Side-chain replacements in a minibinder against RlpA

The target is RlpA, a bacterial endolytic transglycosylase that cleaves cell-wall peptidoglycan.

Target sequence: MSHMRIYWLFAALALLSACSLQPSGTDSSISGQASWYGAYHHGKKTANGERFNQNALTAAHRTLAFGSKVKVTNTLNNKSVTVRINDRGPYSKGRIIDLSRAAAKKIDMINSGVVPVRIQVLR

The starting binder has 88 residues: SEREKLEDIRGRLENHRVYYLEEYREAAAAGRGAEAAEYLRKFREIDRVFQYYERLDRAGRASKEALKRLFRQYPNNKFFQNMLGILQ

Here is the predicted structure of the unmutated complex.
Amino acid sequence: MSHMRIYWLFAALALLSACSLQPSGTDSSISGQASWYGAYHHGKKTANGERFNQNALTAAHRTLAFGSKVKVTNTLNNKSVTVRINDRGPYSKGRIIDLSRAAAKKIDMINSGVVPVRIQVLR
Amino acid sequence: SEREKLEDIRGRLENHRVYYLEEYREAAAAGRGAEAAEYLRKFREIDRVFQYYERLDRAGRASKEALKRLFRQYPNNKFFQNMLGILQ
């Protein structure tokens, strides 16, 4: 009688632990391509109404709320930068984020202009 | 639209052109001769491509296919190959 109760309790705890700990407890990263923009747009208004500053750590995204903080990782070299979303776009297939020049420089993507990235929204 | 893609590509060419020119000027002013020479080389290649695009555009001949032909001439330039990918 005690052996059956003990096994049932361990099985229940294991199921509860698995549900509570869910393997997807970390925020999902999203993969795609990043590009960057700079002097051509510098000083022009972004979609959130501020003026684009190529030296600030900012980015464009299609749908993330303005003010969102996003960690962008260049998967070719594993370098990361955190940016604030202040603009909309890019709208071409495969590109998911358009970085300021300063952000692009921090992850060594200036020369290529386009790199594969993972992005993760921070809290 | 094709016009929006052409404007996007022109802007990216200009962003790279300006970046390399600024880095050249900074390195030259700091006496970093080898670095300055490398940035000048990169600037000259971008500037040649940008000038050709501008001539096509002034002649009313800038098109997606014209840019694809242009970028295909630079198979070892990663930036131009990435621009070709955006045009696809």

The site on the target comprises the stretch from Ser35 to Tyr40, the charged residues Arg95, Asp98, Arg101 and Lys105, and the stretch from Ile110 to Val114. The binder meets it with helices 1 and 4. All structures and binding effects here are computed predictions, not experimental measurements. Each variant is made from, and compared with, the best design so far.

1. Q: Should Arg12Asn go into the affinity-maturation round? A: No; it is predicted to undermine binding severely. Arg12, on binder helix 1, hydrogen-bonds to the target's Ser35 and Trp36 backbone and forms a salt bridge with Asp98, despite lying near the positive Arg95. The short, neutral asparagine only grazes the site, probably lacking the reach and charge for this network. Binder Phe79, Asn82 and Ile86 also lose packing contacts.

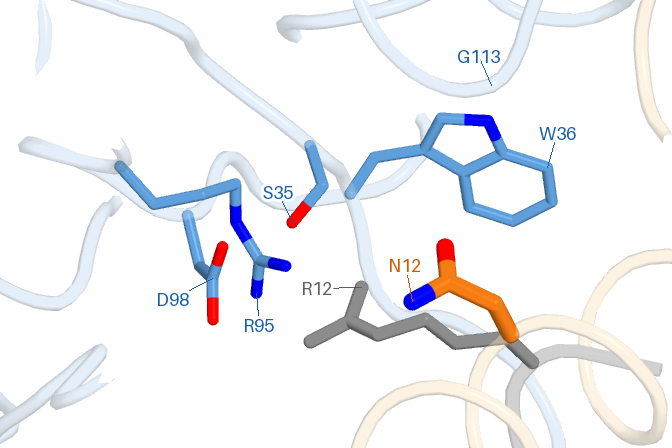
Arg12Asn, with the old side chain gray, the new one orange, and target Ser35, Trp36, Arg95, Asp98 and Gly113 blue. These views use one predicted model apiece and draw its polar contacts as dashes; the text follows the consensus of the predictions, so the two can differ.

2. Q: Would His16Lys make the binder better? A: Probably not; it looks far worse in the prediction. His16, on helix 1, rests against the target's Trp36 and hydrogen-bonds to its Ile110 backbone. With lysine, no reliable bound arrangement emerges, so new contacts cannot be described. A charged side chain may be costly to bury in this greasy spot.

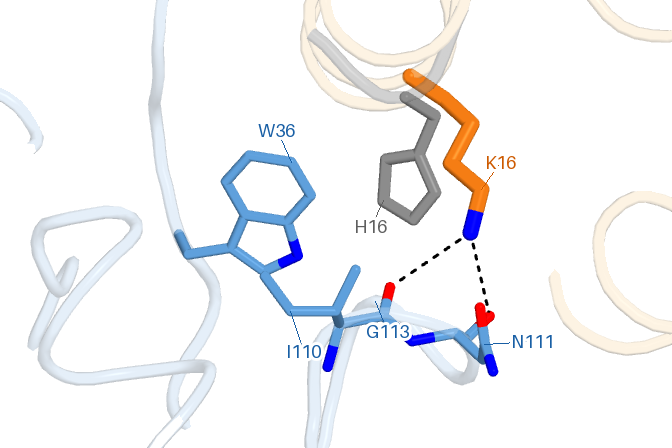
His16Lys near target Trp36, Ile110, Asn111 and Gly113.

3. Q: How does binding shift, if at all, with Asn15Asp? A: It is predicted to shift upward. Both side chains, on helix 1, lie against the target's Trp36, Tyr37 and Gly38 and hydrogen-bond to the backbone of Gly38, Ala39 and Tyr40, while binder His16 loses its bond to Ile110 in the variant. The contacts alone do not explain the gain. Plausibly, a negative carboxylate is a better partner for backbone NH groups where a target helix begins. Asp15 is carried forward.

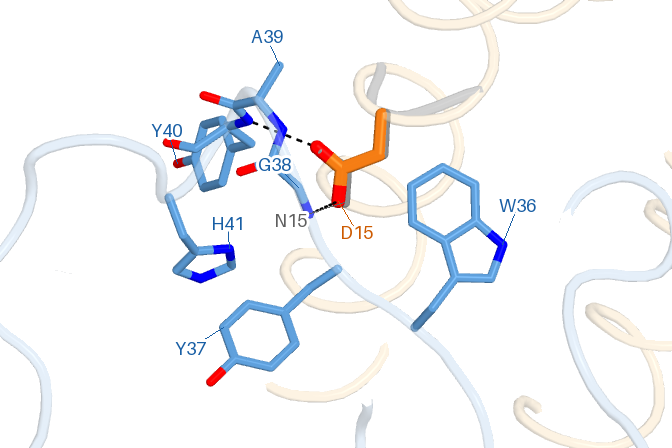
Asn15Asp beside the target stretch from Trp36 to His41.

4. Q: Does His16Phe belong in the affinity-maturation round? A: No; modelled binding falls sharply. In the best design so far, His16 both touches and hydrogen-bonds to the target's Trp36. Phenylalanine gives up that bond and spreads across Trp36, Ile110, Asn111 and Gly113, while binder Phe79 loses contact with Ser112. The larger ring may crowd the interface, so touching more residues need not help.

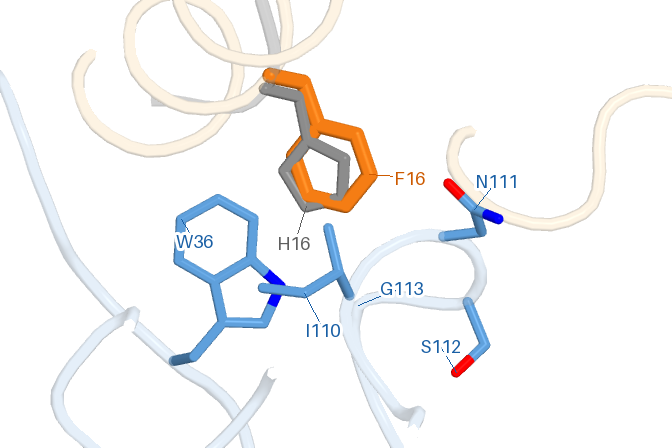
His16Phe with target Trp36 and Ile110 through Gly113.

5. Q: Would His16Leu improve the binder? A: Probably yes; predicted binding is stronger. Leucine also gives up the hydrogen bond to the target's Trp36 but still nestles against it. Binder Phe79 gains contact with target Asn111 and Gly113, while binder Glu14 loses contact with Tyr40. Taken with lysine and phenylalanine, this suggests a preference for an uncharged side chain of moderate size that lets helix 4 settle. Leu16 is carried forward alongside Asp15.

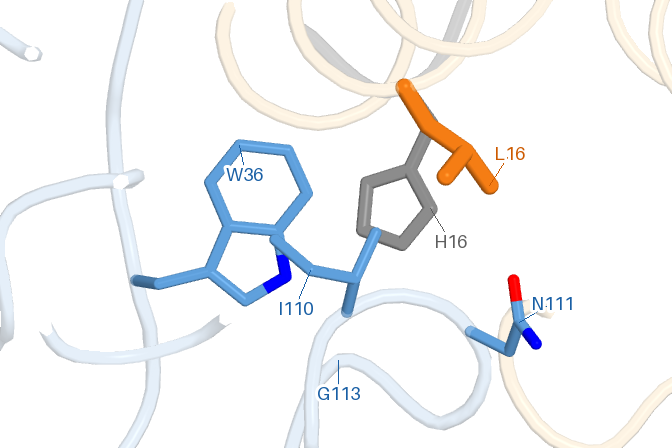
His16Leu near target Trp36, Ile110, Asn111 and Gly113.

6. Q: Which way, if any, does Arg48Ala move binding? A: Computed binding stays about level. Neither residue, on helix 2, has a lasting contact with the target, so removing the long, charged side chain presumably costs the interface nothing. Arg48 stays.

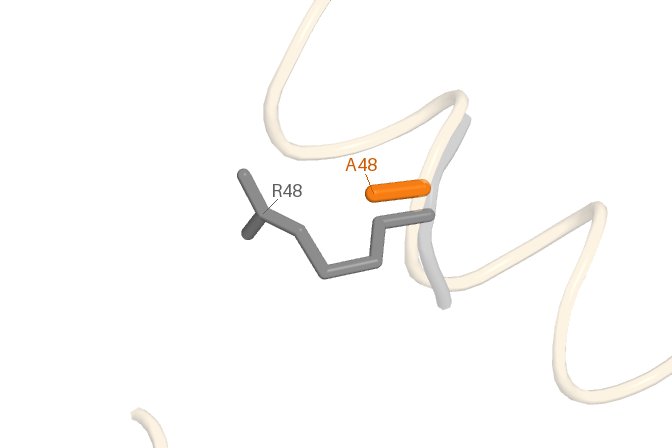
Arg48Ala, with no target residue close enough to draw.

7. Q: Should Glu22Asp go into affinity maturation? A: It is optional; predicted binding seems unaffected. Glu22, on helix 1, forms a salt bridge with the target's Arg101, and aspartate keeps it despite being one carbon shorter. Glu22 is retained.

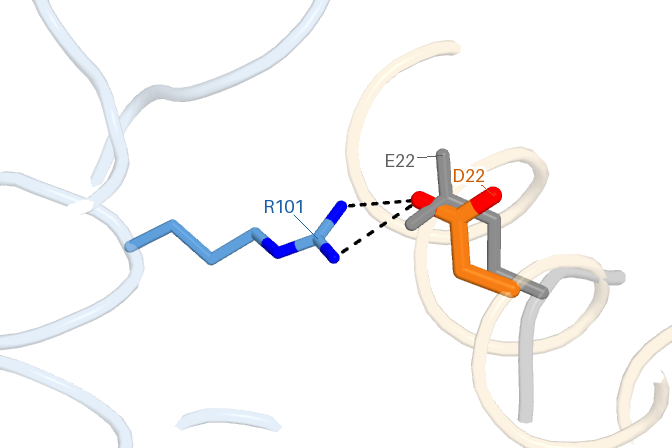
Glu22Asp with target Arg101.

8. Q: Would Ile86Met make a better binder? A: Probably not; it looks unchanged in the model. Ile86, on helix 4, leans on the target's Arg95, whereas the more flexible methionine only brushes Arg95 and Val114. That packing apparently contributes little. Ile86 stays.

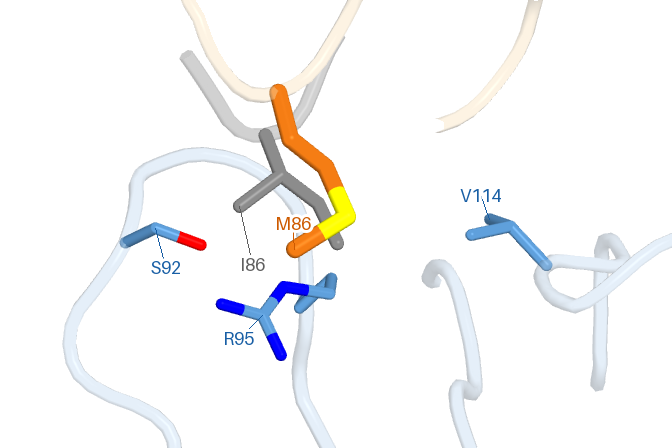
Ile86Met near target Ser92, Arg95 and Val114.

9. Q: Does binding shift with Leu84Val? A: No real shift is predicted. Although position 84 belongs to helix 4, neither leucine nor the smaller valine engages the target consistently. Leu84 remains.

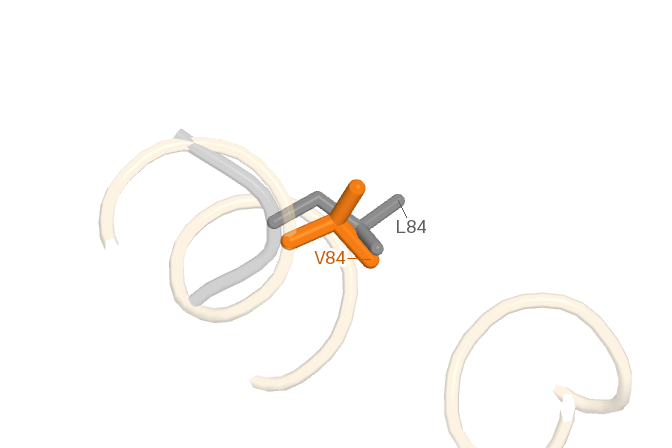
Leu84Val, with no target residue within drawing range.

10. Q: Is Arg10Lys worth including in affinity maturation? A: It is optional; modelled binding is about the same. Arg10, on helix 1, just skims the target's Tyr40. Lysine keeps the positive charge and drops this contact, which is probably too faint to matter. Arg10 is kept.

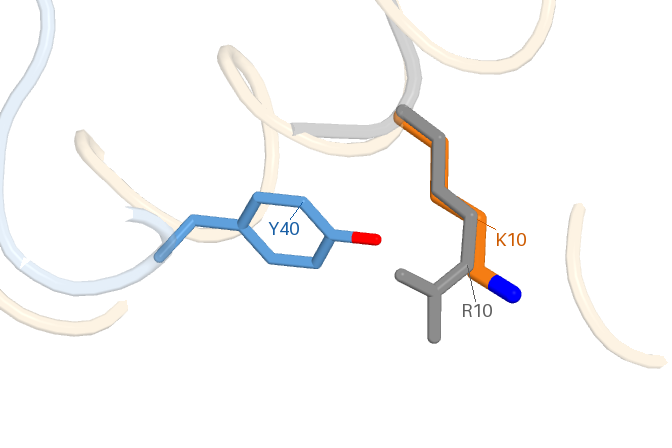
Arg10Lys with target Tyr40.

11. Q: Would the binder benefit from Val49Ile? A: Probably not; the prediction hardly changes. The replacement adds one carbon to a hydrophobic side chain on helix 2, and neither version holds a contact with the target. Val49 stays.

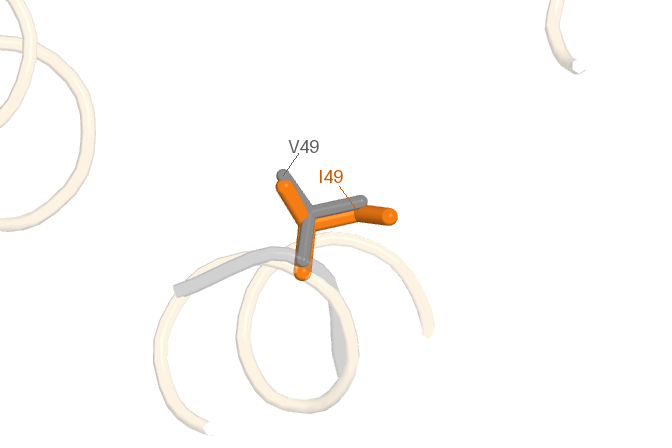
Val49Ile, with no target residue near enough to show.

12. Q: How, if at all, does Phe79Glu shift binding? A: Predicted binding shifts steeply downward. Phe79, on helix 4, covers the target's Asn111, Ser112 and Gly113. The glutamate variant has no dependable placement on the target. It probably suffers both from losing the broad ring and from putting a charge against an uncharged surface.

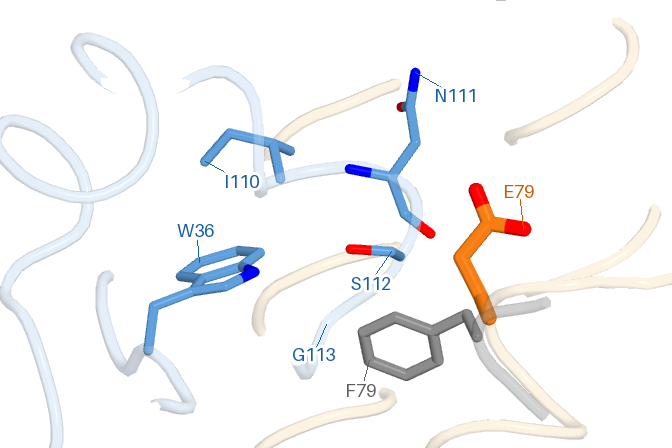
Phe79Glu laid onto the earlier design's pose, with target Trp36 and Ile110 through Gly113.

13. Q: Should affinity maturation include Glu22Gln? A: It is optional; binding is predicted to be much the same. Glutamine has a similar shape but no charge, and the salt bridge to the target's Arg101 disappears with nothing steady in its place. That pair seems dispensable, perhaps because water competes for both charges. Glu22 remains.

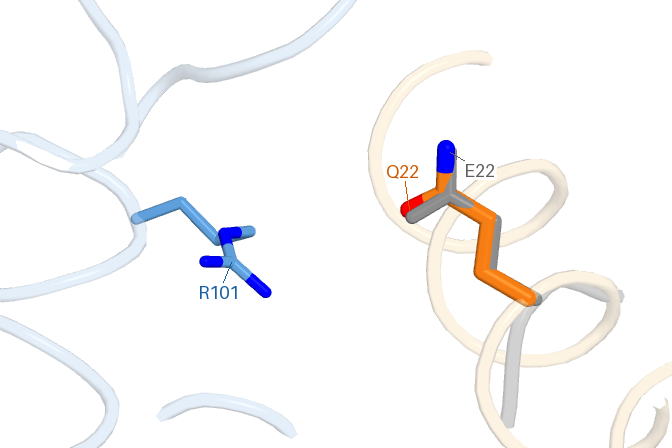
Glu22Gln with target Arg101.

14. Q: Would Ser1Gln make the binder better? A: Probably not; computed binding looks unchanged. This residue sits in the loop at the binder's N-terminus, where neither polar side chain finds a regular partner on the target. Ser1 is kept.

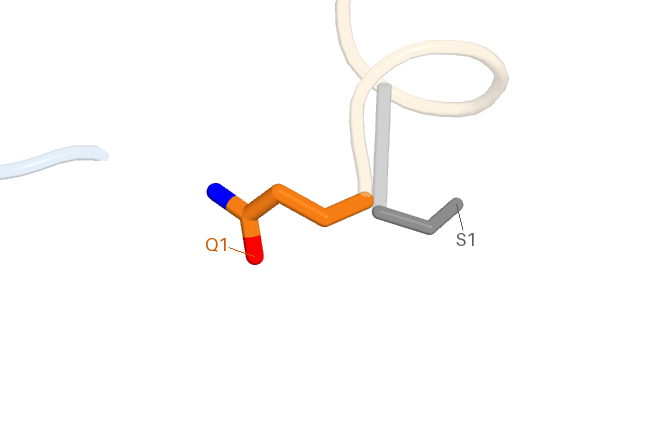
Ser1Gln, with no target residue close enough to appear.

15. Q: What shift in binding, if any, comes with Asp8Glu? A: Essentially none is expected. Asp8, on helix 1, forms a salt bridge with the target's Arg95, and the longer glutamate does likewise, so either length appears to fit. Asp8 stays.

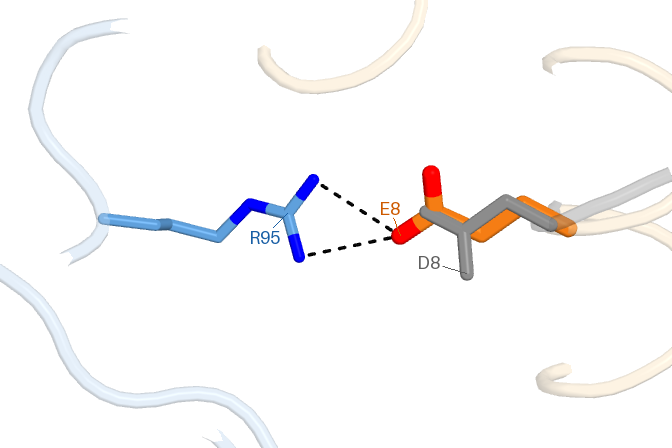
Asp8Glu with target Arg95.

16. Q: Should Arg12Pro enter the affinity-maturation round? A: No; it is predicted to weaken binding greatly. Proline makes no lasting target contact, forfeiting arginine's bonds to Ser35, Trp36 and Asp98. Binder Glu14 regains contact with target Tyr40, without making up the loss. Proline may also distort helix 1, but asparagine's result suggests that losing arginine is enough.

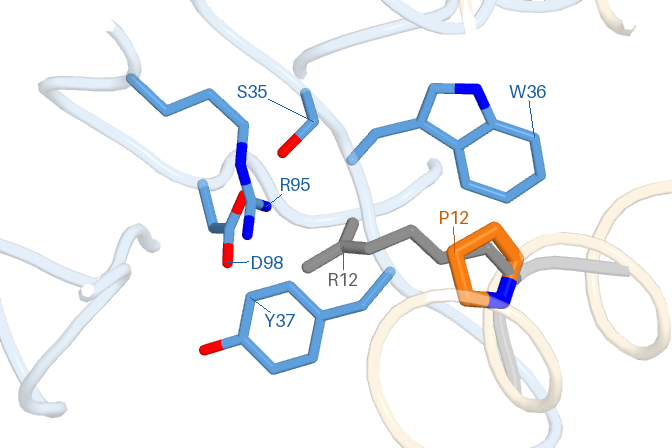
Arg12Pro with target Ser35, Trp36, Tyr37, Arg95 and Asp98.

17. Q: Would Arg12Thr give a better binder? A: Probably not; modelled binding is much weaker. Threonine can hydrogen-bond, yet it takes over none of arginine's partners. Binder Asn82 and Ile86 also lose their packing against target Val114 and Arg95, respectively. As with asparagine and proline, the likely problem is a side chain too short and neutral to engage Asp98 and its neighbors.

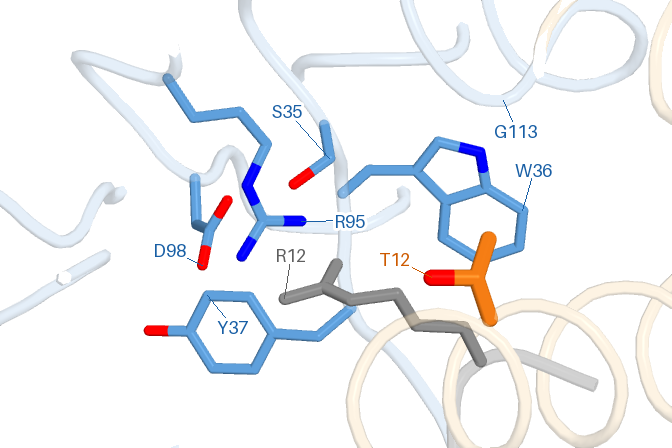
Arg12Thr with target Ser35, Trp36, Tyr37, Arg95, Asp98 and Gly113.

18. Q: How does binding respond to Tyr19Met, if at all? A: It is predicted to shift downward. Tyr19, on helix 1, lies against the target's Arg101 and Ile110. Methionine touches both and adds Lys105, so lost partners do not explain the decline. A rigid aromatic ring may suit the flat, charged end of arginine better than a flexible chain does. Tyr19 stays.

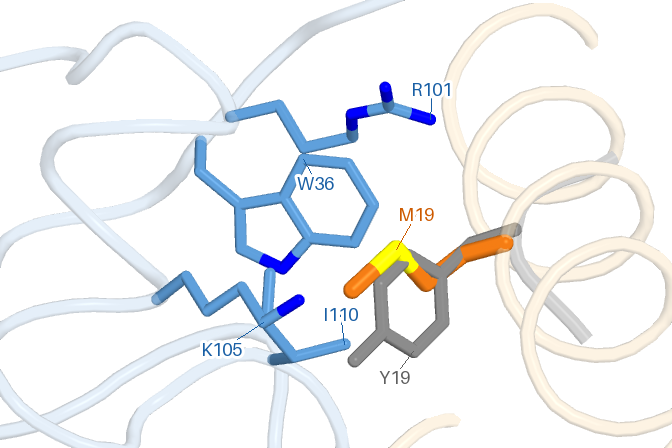
Tyr19Met near target Trp36, Arg101, Lys105 and Ile110.

19. Q: Should Asp8Asn go into the affinity-maturation round? A: It is optional; computed binding seems unaffected. The neutral amide loses the salt bridge to the target's Arg95 and forms no stable substitute. Together with the glutamate variant, this suggests that the bridge adds little. Asp8 is retained.

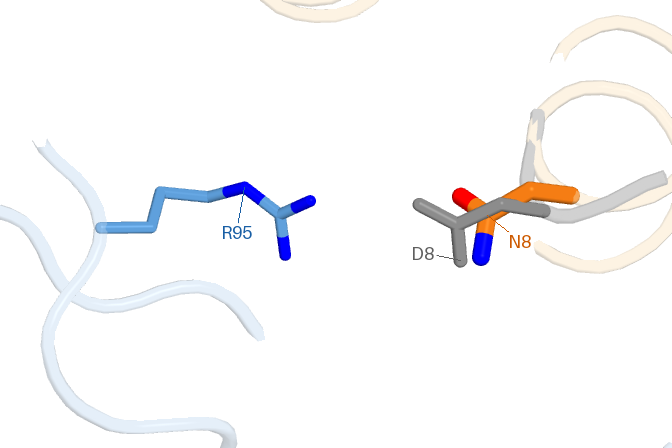
Asp8Asn with target Arg95.

The best design overall is Asn15Asp+His16Leu, which is predicted to bind better than the starting design and has a confidently modelled interface.

Final sequence: SEREKLEDIRGRLEDLRVYYLEEYREAAAAGRGAEAAEYLRKFREIDRVFQYYERLDRAGRASKEALKRLFRQYPNNKFFQNMLGILQ

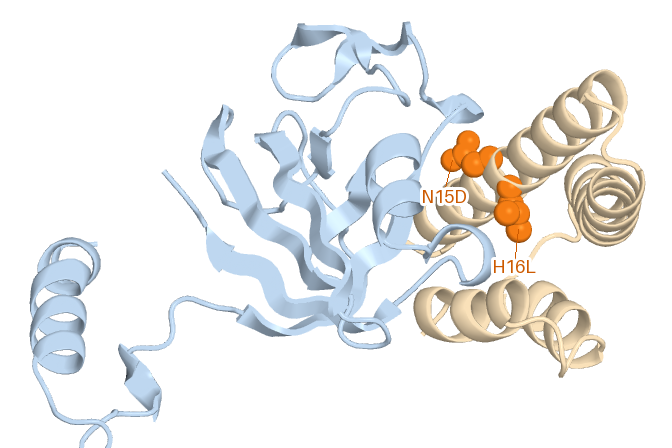
The whole final complex, with the target pale blue, the binder pale orange, and the side chains that differ from the start as orange spheres.

For this target, the predictions favor an interface built on binder positions 12, 15, 16, 19 and 79. They favor a long, positive arginine at 12, reaching target Ser35, Trp36 and Asp98, and aspartate at 15, facing the backbone from Gly38 to Tyr40. Position 16 does best with a medium-sized hydrophobic leucine against Trp36. Aromatic rings are preferred at 19, where tyrosine meets Arg101 and Ile110, and at 79, where phenylalanine covers Asn111 through Gly113, though each is compared with only one alternative.

The salt bridges from binder positions 8 and 22 each appear dispensable, and positions 1, 10, 48, 49, 84 and 86 tolerate the replacements tried. Binder Val18, Tyr20, Glu23, Lys78 and Asn82 also contact the target, but their importance is untested. The predictions argue against short, neutral residues at 12, lysine or a bulky phenylalanine at 16, methionine at 19, and a negative charge at 79.